# Editing a minibinder against a clostridial alkaline-shock protein

The target was the alkaline-shock protein from Clostridia.

Target sequence: MENNNNLGQVKISNDVIVTIAGLAALEVEGVETITSLTDKLLKNNGVKIQIEDGKVTLDVVITVEYGMSIPDVSSKVQENVKNTVETMTGLEVSQVNIQVQEISFKKEREEKELAKQAKKEEAKLAKQAKKEEARQTTK

Starting binder sequence: GKKKRTIEVEADTFQEALNVAAQAASENPDEGDEIEAIVRMGDREYRLTMEVIEFKDGYPILEIHKLEKLR

This is the structural model for those sequences.
Amino acid sequence: MENNNNLGQVKISNDVIVTIAGLAALEVEGVETITSLTDKLLKNNGVKIQIEDGKVTLDVVITVEYGMSIPDVSSKVQENVKNTVETMTGLEVSQVNIQVQEISFKKEREEKELAKQAKKEEAKLAKQAKKEEARQTTK
Amino acid sequence: GKKKRTIEVEADTFQEALNVAAQAASENPDEGDEIEAIVRMGDREYRLTMEVIEFKDGYPILEIHKLEKLR
Repeated sequence: MENNNNLGQVKISNDVIVTIAGLAALEVEGVETITSLTDKLLKNNGVKIQIEDGKVTLDVVITVEYGMSIPDVSSKVQENVKNTVETMTGLEVSQVNIQVQEISFKKEREEKELAKQAKKEEAKLAKQAKKEEARQTTK
Repeated sequence: GKKKRTIEVEADTFQEALNVAAQAASENPDEGDEIEAIVRMGDREYRLTMEVIEFKDGYPILEIHKLEKLR
């Protein structure tokens, strides 16, 4: 397929490669968003690219969810970023450097809130069942 | 002048989608032509913005300068 691409050639800008890398990092379980900022704010996006001798080096800054193994998450980010960028762009990725900048408690907080709501609903249902039971057994 | 058009591509791989988009852009190409490709790959959907930036040996050279994940 690549050898038959004589109708035109496609170059991929560094911004697109950075976007692909960022999306790939976000796919890994345990990675909080690396950024929601626009491309113009992407120096804070957490992905930097350097290309030398046709080889790509990526520096990726991530936030990891509390309770996750940082080495495991970092290794999975490295693997998925390399594989995704190489597959989508055809470029060789020689190095993916991961920096864990922050730990996020957002998911833990959301789970606690869901657990609170589940307990409220359970208590409400128990109260309703007790009220209904009392009505049925009282003569 | 410069033309703008949108195409929709369904493909199994990103490289296949790029080949389809490049073929569409090669139909009567002019420098500065812009192609927006909506690419669907299974459950994933991307918007690619591409431009014909130059010609080499009679073939158009396109650059993808923006990618957005839609789904």

Every structure and outcome described here was predicted by computation, and none was measured.

## Design 1: K69Y

The edit K69Y, on the binder's fourth strand, made a design far inferior by the score to the starting baseline. Lys69 had rested against Leu23 on a target helix, whereas with tyrosine the binder could not be placed reliably. Lysine's flexible carbon chain can lie along a leucine while its charge stays in water, and a rigid ring may have fitted that spot poorly. Lys69 stayed.

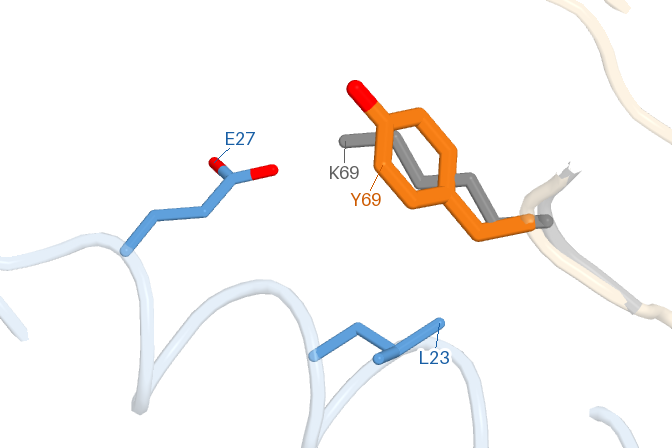
K69Y is shown near target Leu23 and Glu27, with the old side chain gray, the new one orange and target residues blue. Here and below, any dashes link polar atoms that lie close in one sampled model; the text counts only contacts that most of the models share.

## Design 2: F14M

With F14M in the binder's first helix, the design scored as far inferior to the baseline and was discarded. Phe14 had leaned on target Met88, and the edited binder had no dependable predicted position. Methionine is also hydrophobic, so the loss suggested that this site depended on the size or flat face of the aromatic ring.

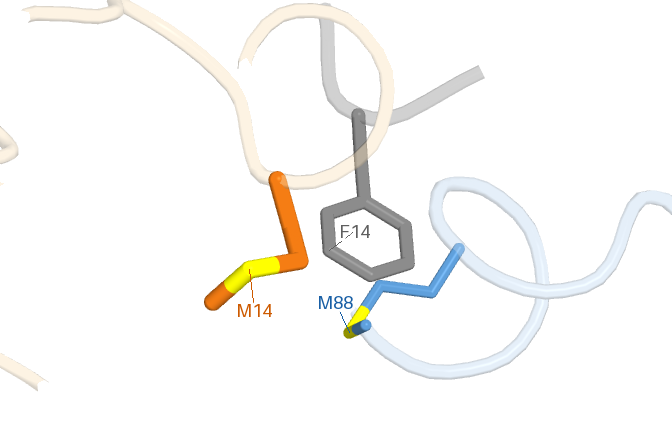
F14M is shown beside target Met88.

## Design 3: Y59Q

Y59Q, on the fourth strand, proved superior by the score. Binder Tyr59 had lain against target Leu7, and Gln59 met the neighboring Asn6 instead. Glutamine's polar amide is a reasonable partner for asparagine, but no hydrogen bond between them was evident, and the change of partner alone did not explain the gain. This design became the baseline.

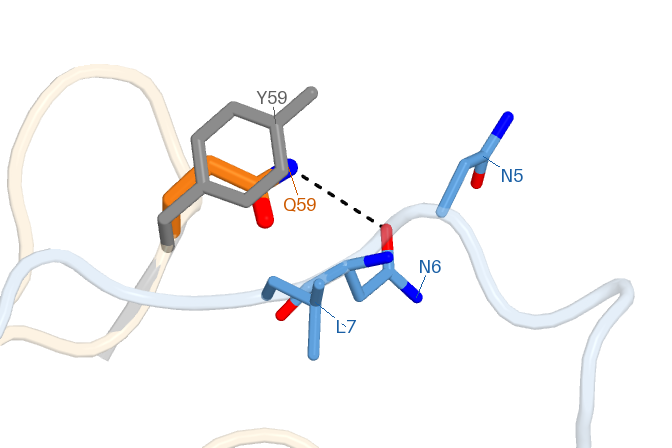
Y59Q is shown with target Asn5, Asn6 and Leu7.

## Design 4: I61K

The fourth-strand edit I61K was inferior by the score and was not kept. Binder Ile61 had sat against target Gln9 and Lys11, which Lys61 only grazed. Binder Leu62 gained contact with target Val10, but binder Gln15 lost its hydrogen bond to the backbone of target Met88, and binder Glu54 lost its salt bridge to target Lys11. A plausible reading was that isoleucine suited the carbon stem of Lys11, while a second positive charge repelled its tip.

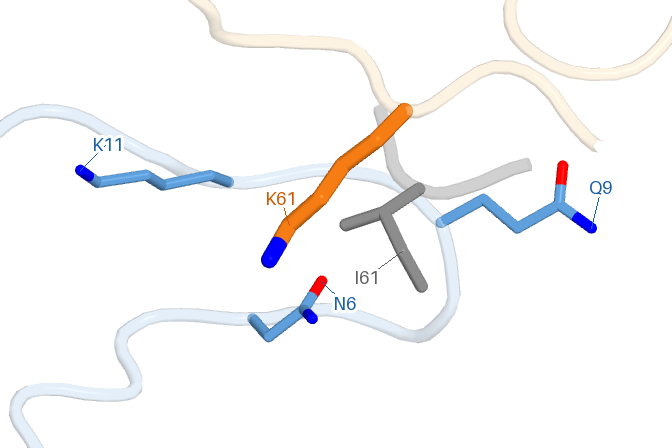
I61K is shown with target Asn6, Gln9 and Lys11.

## Design 5: Q15I and E27D

Combining Q15I in the first helix with E27D in a binder loop gave a far inferior score, and neither edit was retained. Gln15 had formed a hydrogen bond to the backbone of target Met88, which an isoleucine side chain cannot do. Ile15 lay against target Leu7 instead, and binder Gln23 lost its own contact with that leucine. Binder position 27 had no lasting target contact with either side chain. The rearrangement made Q15I the likelier cause, although the edits were not tested separately.

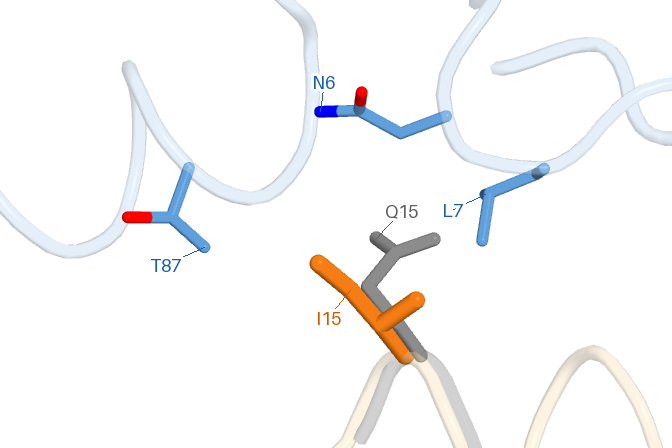
Q15I is shown with target Asn6, Leu7 and Thr87, the earlier binder overlaid on the new pose.

## Design 6: F14V

F14V left the design far inferior to the baseline by the score. Where binder Phe14 had met target Met88, the valine variant yielded no trustworthy complex. Valine is short, and its branching near the backbone suits helices poorly. Since the longer, helix-friendly methionine had also fared badly, loss of the ring was the simplest shared explanation. Phe14 remained.

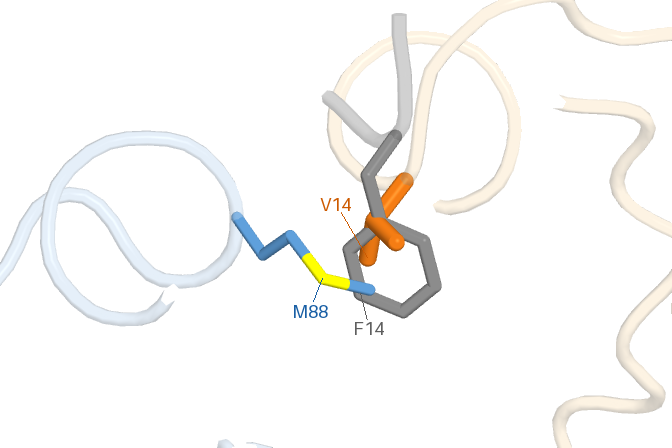
F14V is shown near target Met88, the variant overlaid on the earlier design's pose.

## Design 7: F14V and I61M

Pairing F14V with I61M was likewise far inferior by the score, so the baseline held. Binder Phe14 had touched target Met88, and binder Ile61 had touched target Gln9 and Lys11, but the new arrangement was too uncertain to read. F14V alone had been enough for a large loss, so this design said little about methionine at position 61, except that it brought no rescue.

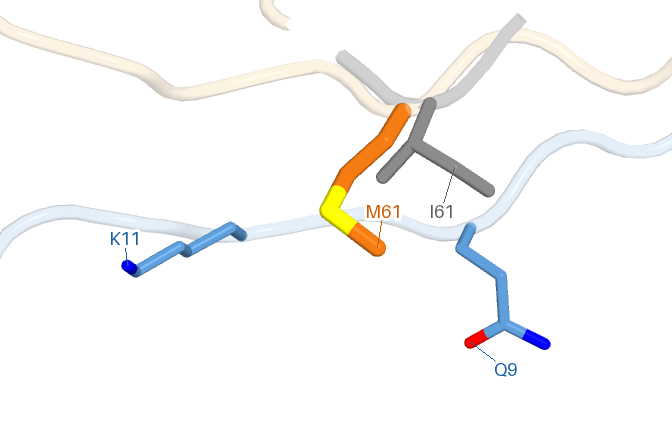
I61M is shown with target Gln9 and Lys11.

## Design 8: Q59R and I64L

Together, the fourth-strand edits Q59R and I64L were superior by the score. Arg59 gave up the contact of Gln59 with target Asn6 and found no stable partner. Leu64 preserved the backbone hydrogen bonds to target Lys11 and Ser13 and the contact with Val16, while its side chain switched from target Val10 to Ile12. Nearby, binder Leu18 gained contact with target Val10 and Ile12, and binder Leu62 with Val10, although binder Glu63 lost touch with target Lys11.

Leucine branches farther from the backbone than isoleucine, and that shape may have let these hydrophobic side chains nest more closely. Neither edit could be credited alone, and both entered the new baseline.

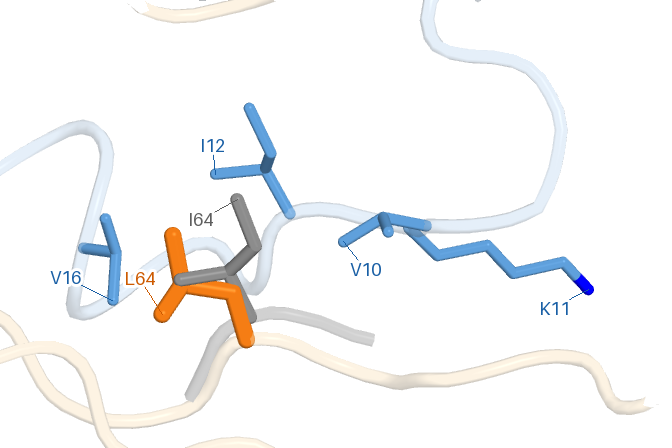
I64L is shown with target Val10, Lys11, Ile12 and Val16.

## Design 9: N19S and E36I

N19S in the first helix and E36I on the second strand scored about level with the baseline. Neither binder position held a persistent target contact before or after. That probably explained why even replacing a charged side chain with a hydrophobic one mattered so little. Both edits were left behind.

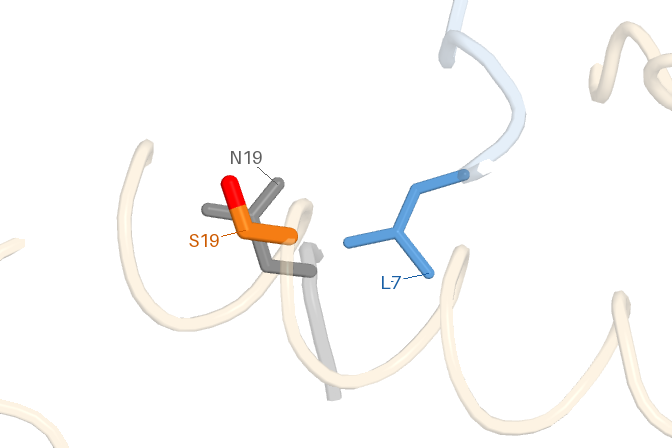
N19S is shown with target Leu7.

## Design 10: I35V

The score was essentially unchanged by I35V, on the second strand, and the edit was not adopted. Neither isoleucine nor the slightly smaller valine engaged the target from this position. Binder Met50 gained contact with target Val10, showing that an added contact need not bring a predicted advantage.

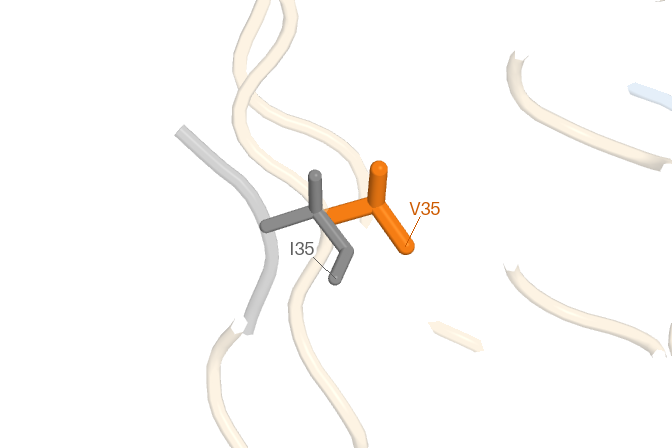
I35V is shown, with no target residue near enough to draw.

## Design 11: H65Y

H65Y, on the fourth strand, was neither superior nor inferior by the score. Binder His65 had only brushed target Ser13, Asp15 and Val16, and Tyr65 did the same. The position apparently lay at the rim of the interface, where a larger ring found little more to cover. His65 stayed.

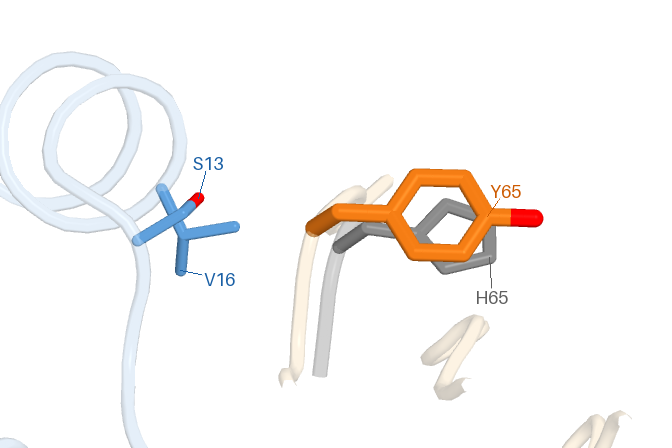
H65Y is shown beside target Ser13 and Val16.

## Design 12: N19S and I61V

A design carrying N19S and I61V roughly matched the baseline's score and did not replace it. Ser19 formed a hydrogen bond to target Asn3, Val61 kept isoleucine's contact with target Lys11, and binder Leu62 lost contact with target Val10. The serine bond had not appeared in design 9, so it may have been fragile. Unlike lysine, valine preserved the uncharged, branched character of position 61, which probably made it tolerable.

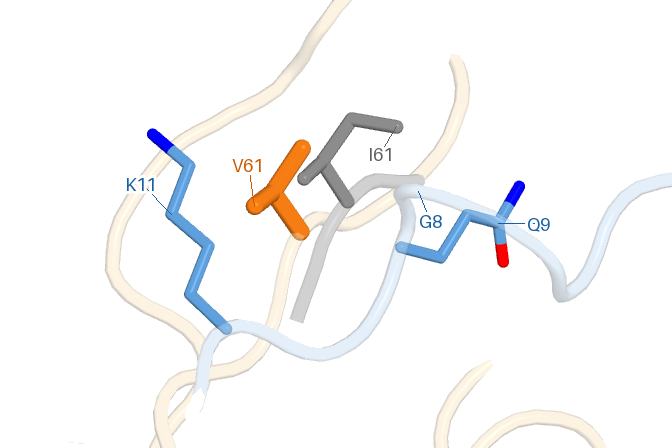
I61V is shown with target Gly8, Gln9 and Lys11.

## Design 13: R44K and I61V

R44K on the third strand, combined with I61V, came out about even by the score. Lys44 maintained the salt bridge that binder Arg44 had made with target Glu27, and Val61 again lay against target Lys11. Each edit conserved both chemistry and partner, suggesting that either positive side chain could serve opposite this glutamate. The baseline stood.

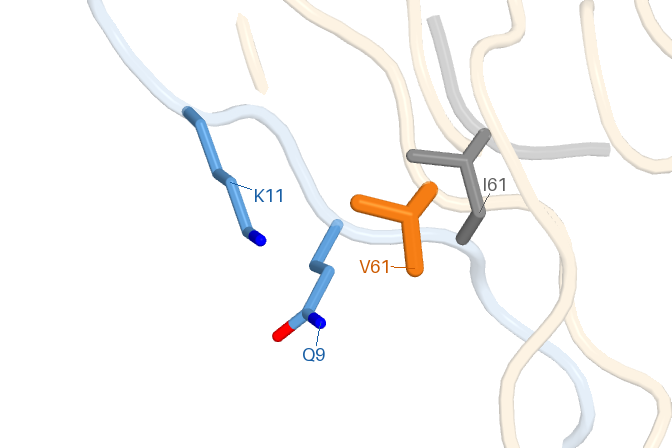
I61V is shown beside target Gln9 and Lys11.

## Design 14: E63I

With E63I on the fourth strand, the score remained comparable to the baseline's. Ile63 met target Ser13 as Glu63 had, so the negative charge seemed dispensable. Binder Met50 gained contact with target Val10, and binder Arg59 formed a hydrogen bond to the backbone of target Asn6, without evident benefit. The edit was not carried forward.

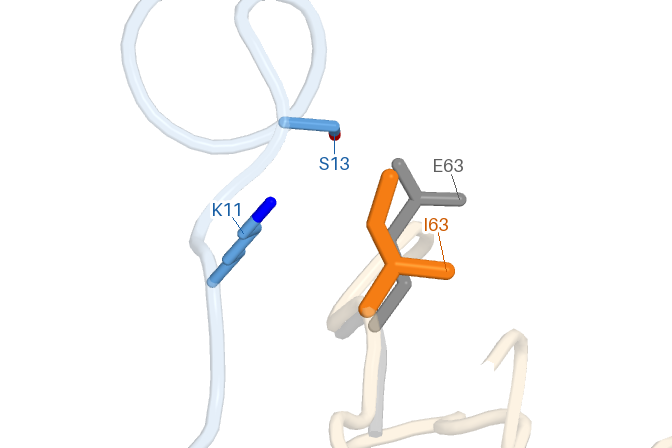
E63I is shown with target Lys11 and Ser13.

## Design 15: P60V and K66N

The fourth-strand pair P60V and K66N scored on a par with the baseline, which was retained. Pro60 had only skimmed target Gln9, whereas Val60 made backbone hydrogen bonds with target Leu7 and Gln9. Valine has the backbone amide hydrogen that proline lacks, allowing longer strand pairing. Asn66, like Lys66, hardly reached target Val16. Meanwhile, binder Glu54 lost its salt bridge to target Lys11 and binder Glu63 its contact with target Ser13, so gains and losses may have cancelled.

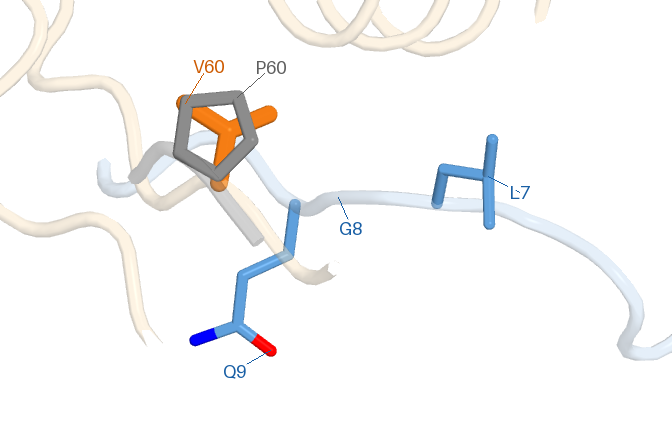
P60V is shown with target Leu7, Gly8 and Gln9.

## Design 16: L62E and E63Y

L62E and E63Y, adjacent on the fourth strand, produced a design far inferior by the score, and both were dropped. Binder Leu62 had made backbone hydrogen bonds with target Gln9 and Lys11 while its side chain met Val10, and binder Glu63 had touched target Ser13. After the edits, no reliable binding arrangement emerged. Burying glutamate against valine would strip water from a charge without giving it a partner, making L62E the chemical suspect, though this design alone could not separate the edits.

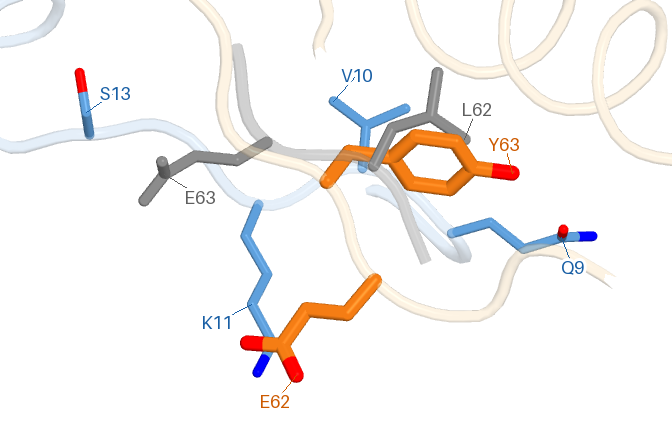
L62E and E63Y are shown with target Gln9, Val10, Lys11 and Ser13, the variant overlaid on the earlier design's pose.

## Design 17: R59L and H65S

By the score, R59L with H65S was about equivalent to the baseline, and neither edit was kept. Leu59 reached target Leu7, where Arg59 had lacked a regular partner. Ser65 retained only histidine's glancing contact with target Ser13, Asp15 and Val16. Both binder positions appeared permissive, and a hydrophobic partner for Leu7 offered no clear reward.

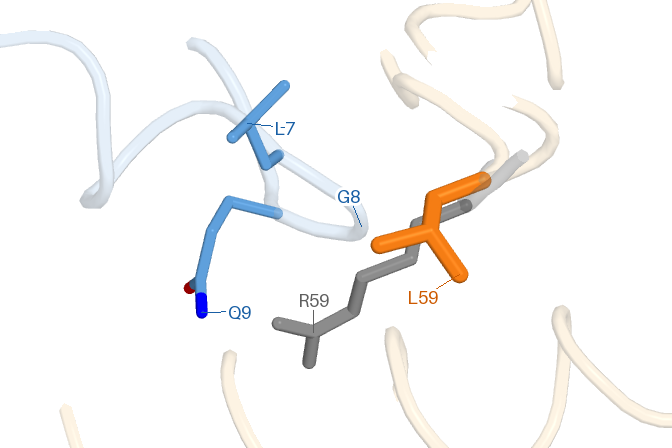
R59L is shown with target Leu7, Gly8 and Gln9.

## Design 18: R59S and E63Y

R59S and E63Y made little difference to the score, leaving the baseline in place. Ser59, like arginine, formed no sustained target contact, while Tyr63 kept the contact with target Ser13 and added Lys11. Tolerance of tyrosine here pointed to L62E as the source of the loss in design 16. Arg59 also looked replaceable again, which indirectly suggested that I64L had driven the gain in design 8.

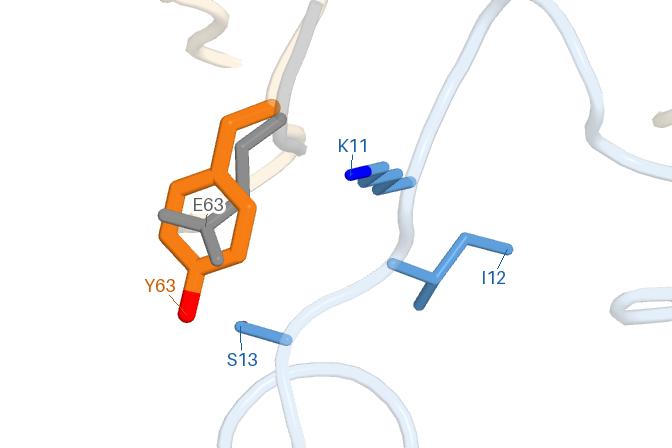
E63Y is shown with target Lys11, Ile12 and Ser13.

## The final design and what the predictions favor

Design 8 was the best overall, far superior to the start by the score and with a confidently predicted interface. It differed from the start by Y59R, reached through Gln59, and I64L.

Final binder sequence: GKKKRTIEVEADTFQEALNVAAQAASENPDEGDEIEAIVRMGDREYRLTMEVIEFKDGRPILELHKLEKLR

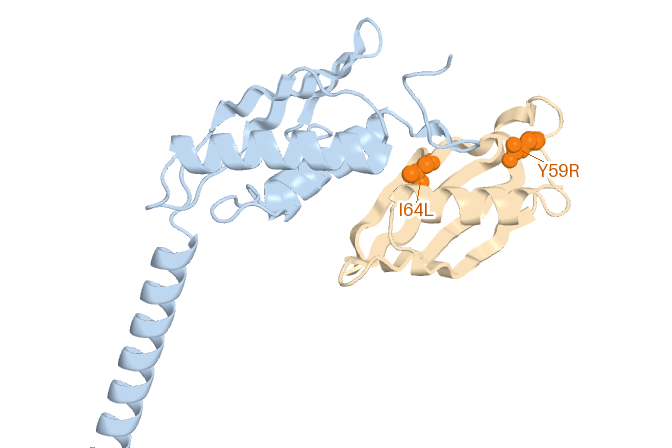
The final complex is shown with the target pale blue, the binder pale orange and side chains that differ from the start as orange spheres.

The predictions favored a binder strand paired with the target backbone at Gln9, Lys11 and Ser13 through binder positions 62 and 64. Leucines at both positions, joined by binder Leu18, covered the hydrophobic patch of target Val10, Ile12 and Val16. Binder Leu67 extended that cover to target Ile20, although neither it nor Leu18 was edited.

Around this core, the favored binder had phenylalanine at 14 against target Met88, lysine at 69 against target Leu23, and isoleucine or valine at 61 beside target Lys11. Arginine or lysine at 44 paired with target Glu27. Binder Glu54 bridged to target Lys11, though one design lost that bridge at no net cost. Binder positions 59, 63 and 65 accepted varied side chains.

The predictions argued against methionine or valine at binder position 14, tyrosine at 69 and lysine at 61. Less directly, because the evidence came from paired edits, they also disfavored replacing binder Gln15 with isoleucine and placing a negative charge at 62 against target Val10.